# Fitting a minibinder to an Actinomycetes virulence factor domain

The surface this binder covered was mostly helical, with a cluster of charged side chains beside a methionine, a tyrosine and a short loop. It belonged to the target, a virulence factor domain-containing protein from Actinomycetes.

Target sequence: MSPRETGPQLSVIWWQDLPAQVVARDAARSARAELHPRFQRAIDRAAMGGGLAGADEYMEHWRTVTRPCGPDLDAEVAAEVAALEQAHPKERVEEIVRAVRDAREDTP

Starting minibinder, 85 residues: MEEIKEEIRRVARDALYQYGVAMYAQADGLPPYKAMEYHEELEKLAENAEGYSEEELRDAIEDYQDSLEGMKKILKKALRRLAAQ

Predicted structure:
């Protein structure tokens, strides 16, 4: 058991370089939010366009980045969602999708 | 708006068709799972289309179509593998 992990923490869930979800939790509760729907659509586009066929390969790309946060879990989640959306305008998202597709080299 | 809603529904039907292809091909992973999700999401988008700008709707349609094109390539390979058995 890790007592430090029971204090308020915020996690961002990524698929490769695309953010998908923000979760904040403490010992008693959690708060979560998904990013704008365009982000999940982008993850799907990258995976499908890259020829991803099996569930195992798709699951390998999920990662979680966690840091301490303040006690107002809903406010922490909302602030991180806003920051991630500002850092990932449409042009940046398109660059990431293209990079994922190109890196897979999954040719006919 | 009526044209956009009709286009959304057309893409929703294509997604449902791809679900059927995925089930026939016994595809696993993303295609069968996401095809049904896309169908349901597109149906809801059409029902609530007036709550979005036309630009937002076109962006969503383009995203779903792009993903469906990738899905179709995956499923075409699965179907060819079955045919070679």
């Amino acid at each position: 058991m890790s007592p430090r992990e029971t204090g308020p923490q915020l996690s961002v869930i990524w698929w490769q370089d695309l953010p998908a979800q923000v979760v904040a939790r403490d010992a008693a509760r959690s708060a979560r939010a998904e990013l704008h729907p365009r982000f999940q659509r982008a993850i799907d586009r990258a995976a499908m366009g890259g020829g991803l066929a099996g569930a195992d390969e798709y699951m390998e790309h999920w990662r979680t980045v966690t840091r301490p946060c303040g006690p107002d879990l809903d406010a922490e989640v909302a602030a991180e969602v806003a920051a991630l959306e500002q850092a990932h305008p449409k042009e940046r998202v398109e660059e990431i999708v293209r990079a994922v597709r190109d890196a897979r080299e999954d040719t006919p | 708006m009526e044209e956009i809603k009709e286009e959304i529904r057309r893409v929703a039907r294509d997604a449902l068709y791809q679900y059927g292809v995925a089930m026939y091909a016994q595809a696993d992973g993303l295609p069968p799972y996401k095809a049904m999700e896309y169908h349901e999401e597109l149906e809801k988008l059409a029902e609530n289309a007036e709550g979005y700008s036309e630009e937002e709707l076109r962006d969503a349609i383009e995203d779903y179509q792009d993903s469906l094109e990738g899905m179709k390539k995956i499923l075409k390979k699965a179907l060819r593998r079955l045919a070679a058995q």

All structures and binding outcomes here were computed, and none was measured.

Two binder helices formed the starting interface. On helix 2, L30 lay against target M48 and Y58, while K34 and Y38 engaged target D44. On helix 3, D59, D63 and D66 paired with the target's basic side chains, and M71 and I74 touched target M48.

Each design was built from the best one so far, called the reference, and compared with it. Residues belong to the binder unless marked as the target's.

## Design 1: L30F and S67N

Judged against the starting reference, the L30F and S67N design had a far looser predicted hold on the target. L30 had rested against target M48 and Y58, and S67 against target R45. Both replacements were bulkier and may have crowded these sites, but the new complex was too uncertain to tell.

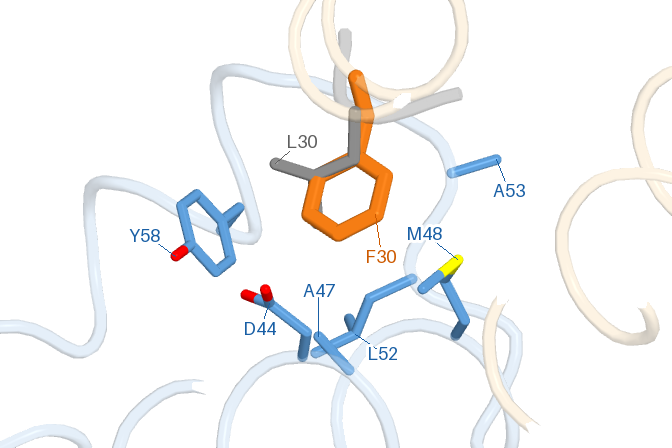
L30F near target M48, A53 and Y58, with the old side chain gray, the new one orange and target residues blue. The close-ups each come from a single predicted structure, whose polar contacts are dashed; the text follows the consensus of the predictions, so the two can differ.

## Design 2: K34P and D59A

With K34P and D59A in place, predicted binding was much weaker than for the reference. The substitutions removed the charges behind two salt bridges, K34 to target D44 and D59 to target K90. Proline could also have distorted helix 2. No reliable bound arrangement emerged.

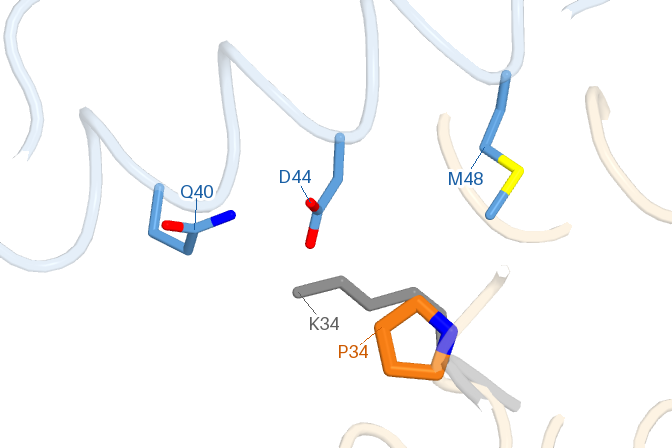
K34P overlaid on the earlier pose, near target Q40, D44 and M48.

## Design 3: Y38E and I74V

Predicted affinity fell sharply after Y38E and I74V. Y38 had hydrogen-bonded to target D44, which a glutamate would probably repel. Valine shortened a side chain that had reached target M48, G51 and A53. The binder could not be placed with confidence, leaving both explanations open.

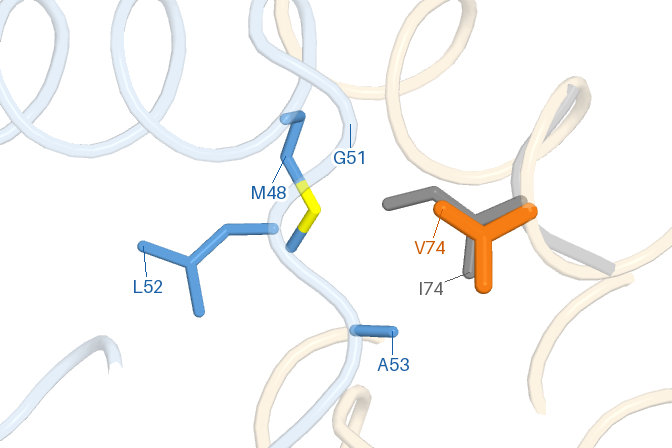
I74V overlaid on the earlier pose, near target M48, G51 and A53.

## Design 4: E37Q and Q65E

The computed verdict on E37Q with Q65E was strongly stabilizing for binding. Neither position, on helices 2 and 3 respectively, touched the target consistently before or after, so contacts did not explain the gain. Moving a negative charge between helices may have helped indirectly. This design became the reference.

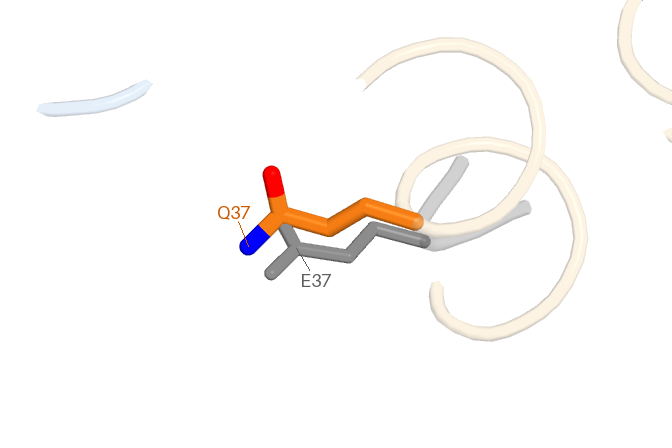
E37Q, with no target residue close enough to draw.

## Design 5: L30K, Y64F and I74L

The outcome of L30K, Y64F and I74L was a large loss in predicted engagement. L30 had touched target M48, A53 and Y58, with a backbone hydrogen bond to that alanine. Y64 had met target R41, and I74 target M48 and G51. The binder adopted a different pose in which all three positions lost steady contact. Lysine's charge plausibly suited the nonpolar site poorly.

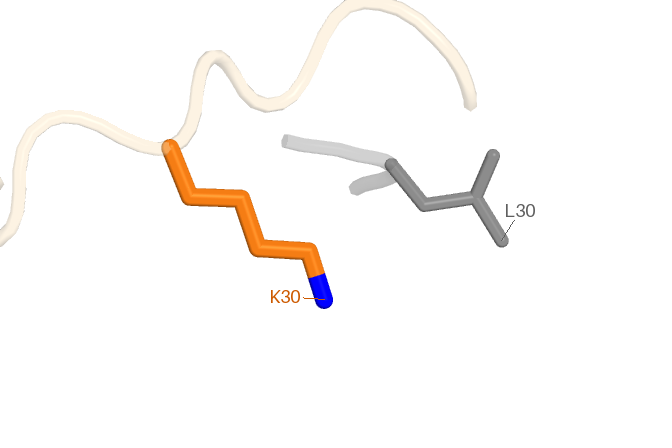
L30K with the old binder overlaid on the new pose and no target residue within drawing range.

## Design 6: L30P and D63T

L30P with D63T was likely a major setback for modelled binding. Threonine could not keep D63's salt bridges to target R41 and R45, and proline lacked the reach that had brought leucine to target M48 and Y58. The binder settled differently, with neither new residue steadily engaged.

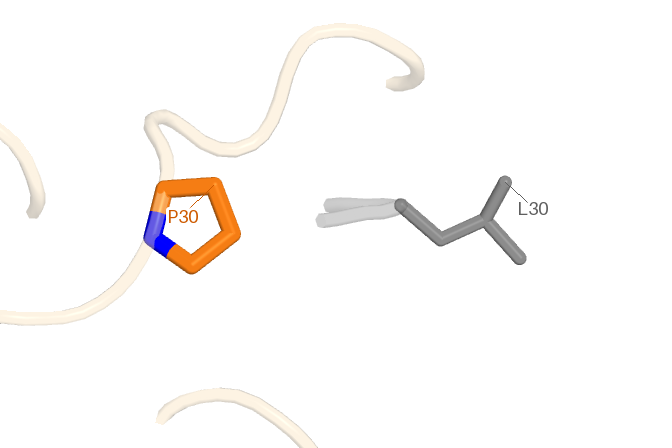
L30P with the old binder overlaid on the new pose and no target residue near enough to show.

## Design 7: P31I, Y38W and R58E

Compared with the reference, the design carrying P31I, Y38W and R58E had a firmer predicted hold. P31 had touched target A53, whereas I31 lay against target M48. W38 kept the hydrogen bond to target D44 and also reached that methionine, consistent with tryptophan offering both a donor and a broader ring. Position 58 made no steady contact either way.

Nearby, loop residue D28 gained contact with target G54 and a hydrogen bond to the backbone of target A55. L30 traded target M48 for A55 and lost its backbone hydrogen bond. No substitution could be credited alone, and all three were carried forward.

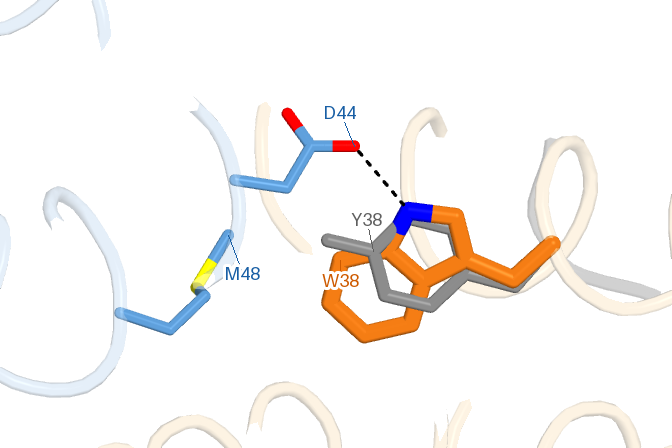
Y38W beside target D44 and M48.

## Design 8: A60S and G70L

With A60S and G70L, binding was predicted to be far weaker. On helix 3, A60 had only grazed target R41, and G70 target M48 and G49. S60 made no steady contact, while L70 pressed against target R45, M48 and R101. The binder shifted and D28 lost its hold on the target loop, suggesting that there was little room for leucine.

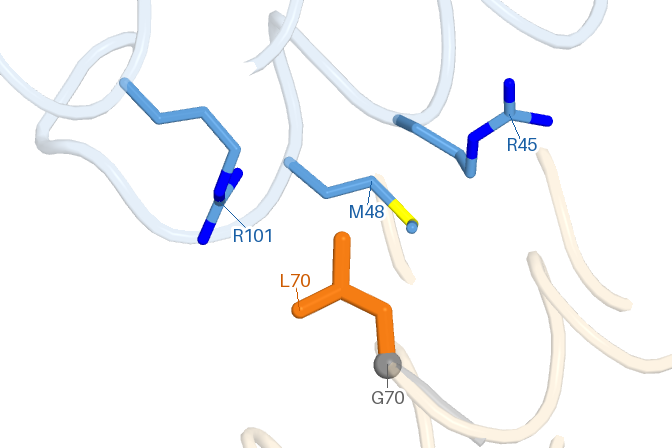
G70L near target R45, M48 and R101, with the old binder overlaid on the new pose.

## Design 9: K34R and A60V

Expected affinity was reduced after K34R and A60V. Arginine kept the salt bridge to target D44, but leaned on target Y58 where lysine had lain along target D44 and M48. V60 met target R41 more fully. Meanwhile, D28 lost its hydrogen bond and sat near the like charge of target D56, which may have outweighed the new contacts.

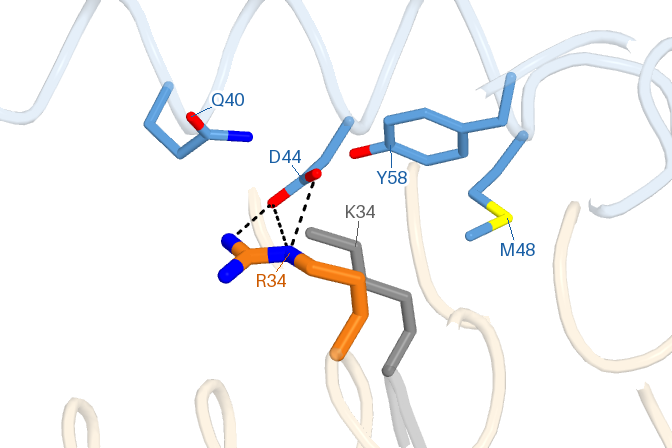
K34R among target Q40, D44, M48 and Y58.

## Design 10: D28L, L30I and A60Q

D28L, L30I and A60Q brought a large loss in computed engagement. Leucine's side chain could not reproduce D28's hydrogen bond to the backbone of target A55, and it merely brushed target A53. In a shifted pose, I30 kept target Y58 but exchanged target A55 for M48, and Q60 rested on target R41. Losing the polar anchor was one plausible cause.

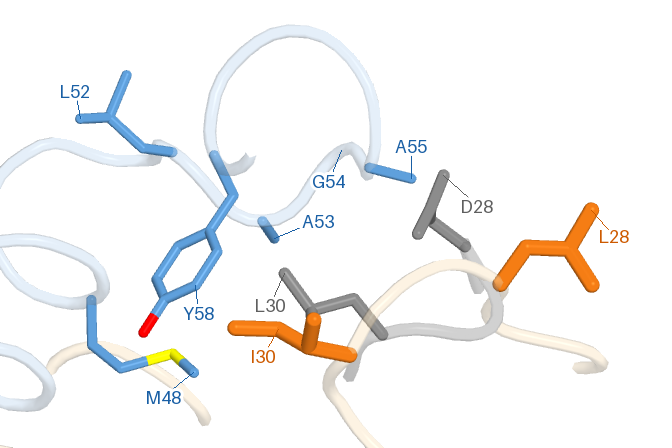
L30I and D28L near target M48, A53, G54, A55 and Y58.

## Design 11: K34W and S67A

K34W with S67A was predicted to be a severe setback. Tryptophan removed the salt bridge to target D44, and alanine removed the hydroxyl that had bonded to the backbone of target R45. Neither new residue held a steady contact, and the binder shifted, releasing D28 from the target loop. Nonpolar surface apparently could not replace these polar links.

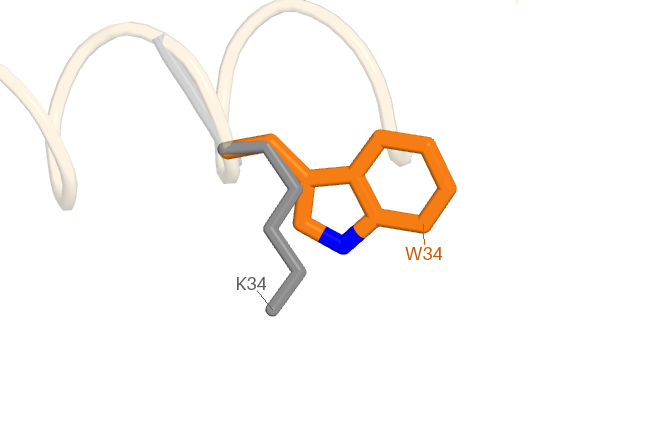
K34W with the old binder overlaid on the new pose and no target residue close enough to draw.

## Design 12: G29P and L75V

Against the reference, G29P with L75V gave a firmer modelled hold. Neither position had steady target contact before or after, but L30 gained contact with target A53 and K34 added a hydrogen bond to target Y58. Replacing flexible glycine with proline at the start of helix 2 may have steadied this region, although its effect was not separated from that of V75 on helix 3. Both substitutions joined the reference.

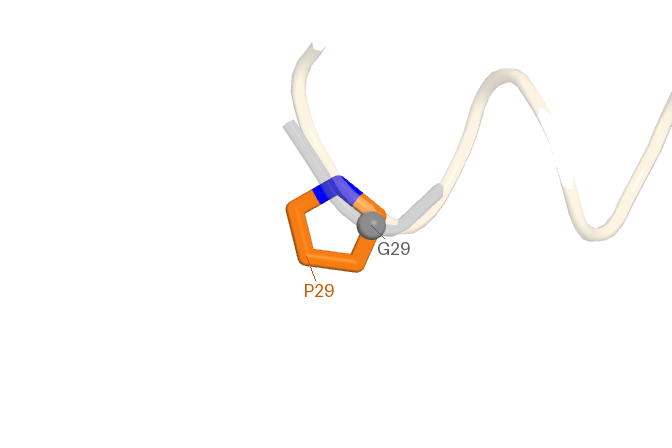
G29P, with no target residue within drawing range.

## Design 13: L30W and D63E

With L30W and D63E in place, computed binding was weaker than for the reference. L30 had touched target A53 and Y58. Tryptophan added target M48, L52, G54 and A55, plus hydrogen bonds to the loop's backbone. However, E63 kept the salt bridge to target R41 without the one to R45, and K34 lost its packing against target D44 and its bond to target Y58. Those losses may have outweighed the broader contact.

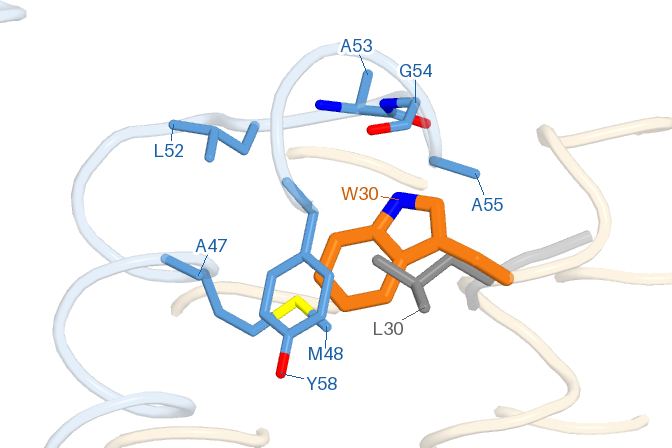
L30W among target M48, L52, A53, G54, A55 and Y58.

## Design 14: A60L, G70F and I74L

Modelled affinity dropped steeply after A60L, G70F and I74L. A60 and G70 had only skimmed the target. Now L60 reached target P37 and F70 met target R45 and M48, while position 74 stayed on that methionine. The binder shifted, gaining a salt bridge from E41 to target R41 but losing D28's hydrogen bond and D59's bridge to target K90. Added bulk probably displaced helix 3.

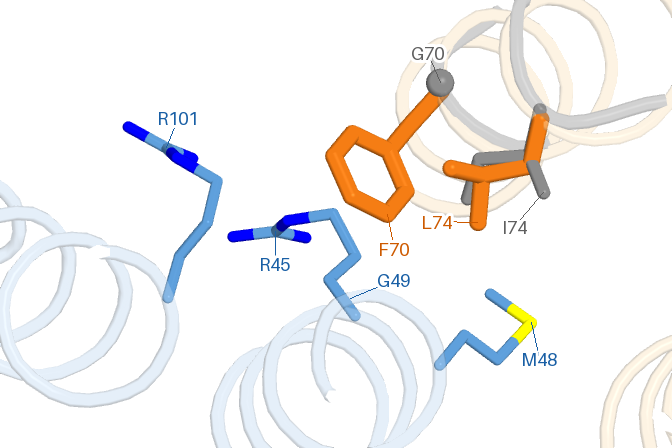
G70F and I74L near target R45, M48, G49 and R101, with the old binder overlaid on the new pose.

## Design 15: K34E and D59R

The prediction for K34E with D59R was strongly destabilizing for binding. K34 had paired with target D44, and D59 with target K90. Reversing both charges would presumably turn those attractions into repulsions, although no dependable model of the complex emerged to show it.

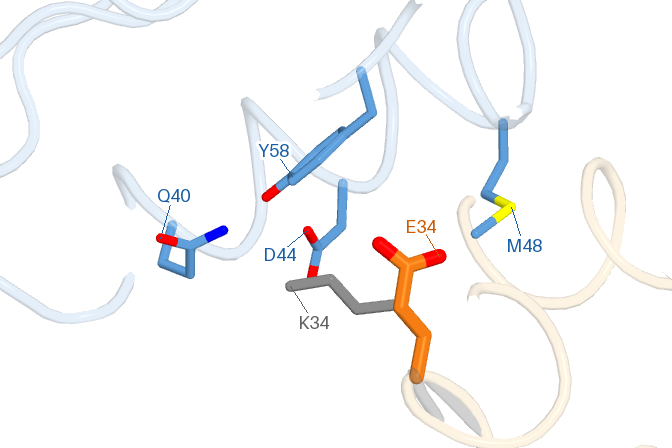
K34E overlaid on the earlier pose, near target Q40, D44, M48 and Y58.

## Design 16: G70N and M71K

The result of G70N and M71K was a large predicted loss of engagement. M71 had nestled against target M48, with G70 just touching it. An amide and a positive charge were probably poor partners for that nonpolar side chain, but the binder's placement was too uncertain to assign new contacts.

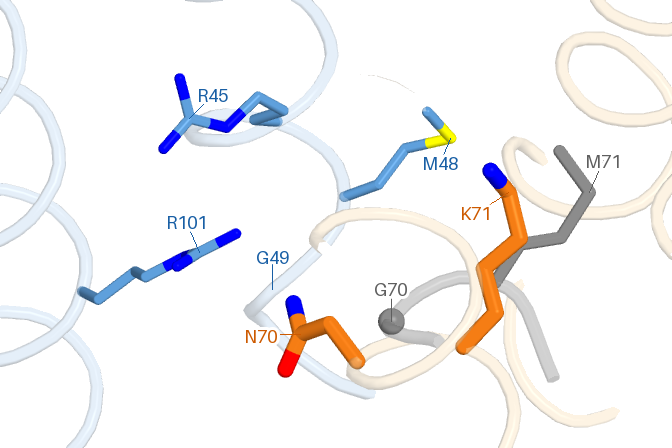
G70N and M71K near target R45, M48, G49 and R101.

## Design 17: L30F, E56Y and D63E

Together, L30F, E56Y and D63E were likely a major setback for predicted binding. L30 had contacted target A53 and Y58, D63 had bridged target R41 and R45, and E56 had lacked a steady partner. Larger residues at 30 and 63 may again have upset the fit, but without a trustworthy bound structure the cause remained unclear.

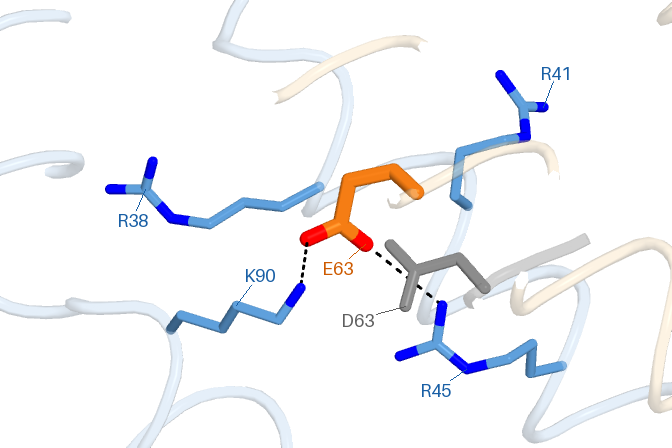
D63E near target R38, R41, R45 and K90.

## The overall best design

Design 12 finished best, with a confidently modelled interface and far better predicted binding than the start. It carried G29P, P31I, E37Q, Y38W, R58E, Q65E and L75V.

Final sequence: MEEIKEEIRRVARDALYQYGVAMYAQADPLIPYKAMQWHEELEKLAENAEGYSEEELEDAIEDYEDSLEGMKKIVKKALRRLAAQ

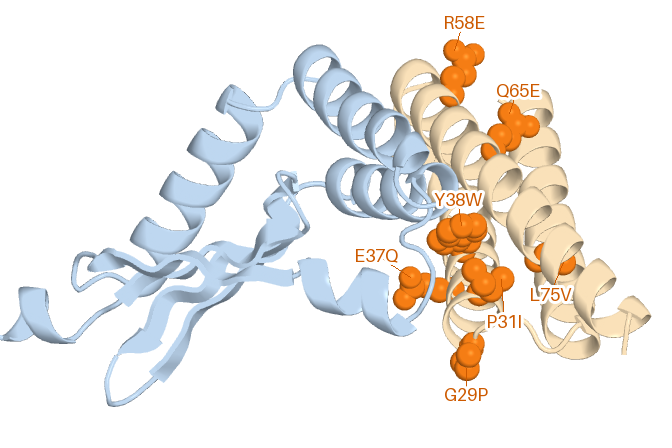
The whole final complex, with the target pale blue, the binder pale orange and side chains that differ from the start as orange spheres.

## What this target wants from a binder

The predictions favored nonpolar packing around target M48, supplied by I31, W38, M71 and I74, with leucine at 30 against target A53 and Y58. Target D44 was best served by lysine at 34 and an aromatic hydrogen-bond donor at 38.

They also favored aspartates facing the target's basic patch: D59 for target K90, D63 for target R41 and R45, and the never-varied D66 for target R45 and R101. Short polar side chains, D28 and S67, bonded to the target backbone, while Y64 rested on target R41. Positions outside the interface mattered too, since two improvements involved only such residues.

Because substitutions always came in groups, the warnings are inferences. The predictions argued against removing or reversing salt-bridge charges, replacing L30 or K34 even with similar residues, putting a charge at 71, and enlarging A60 or G70. They favored keeping those last two small, since extra contact there repeatedly came with lost anchors elsewhere.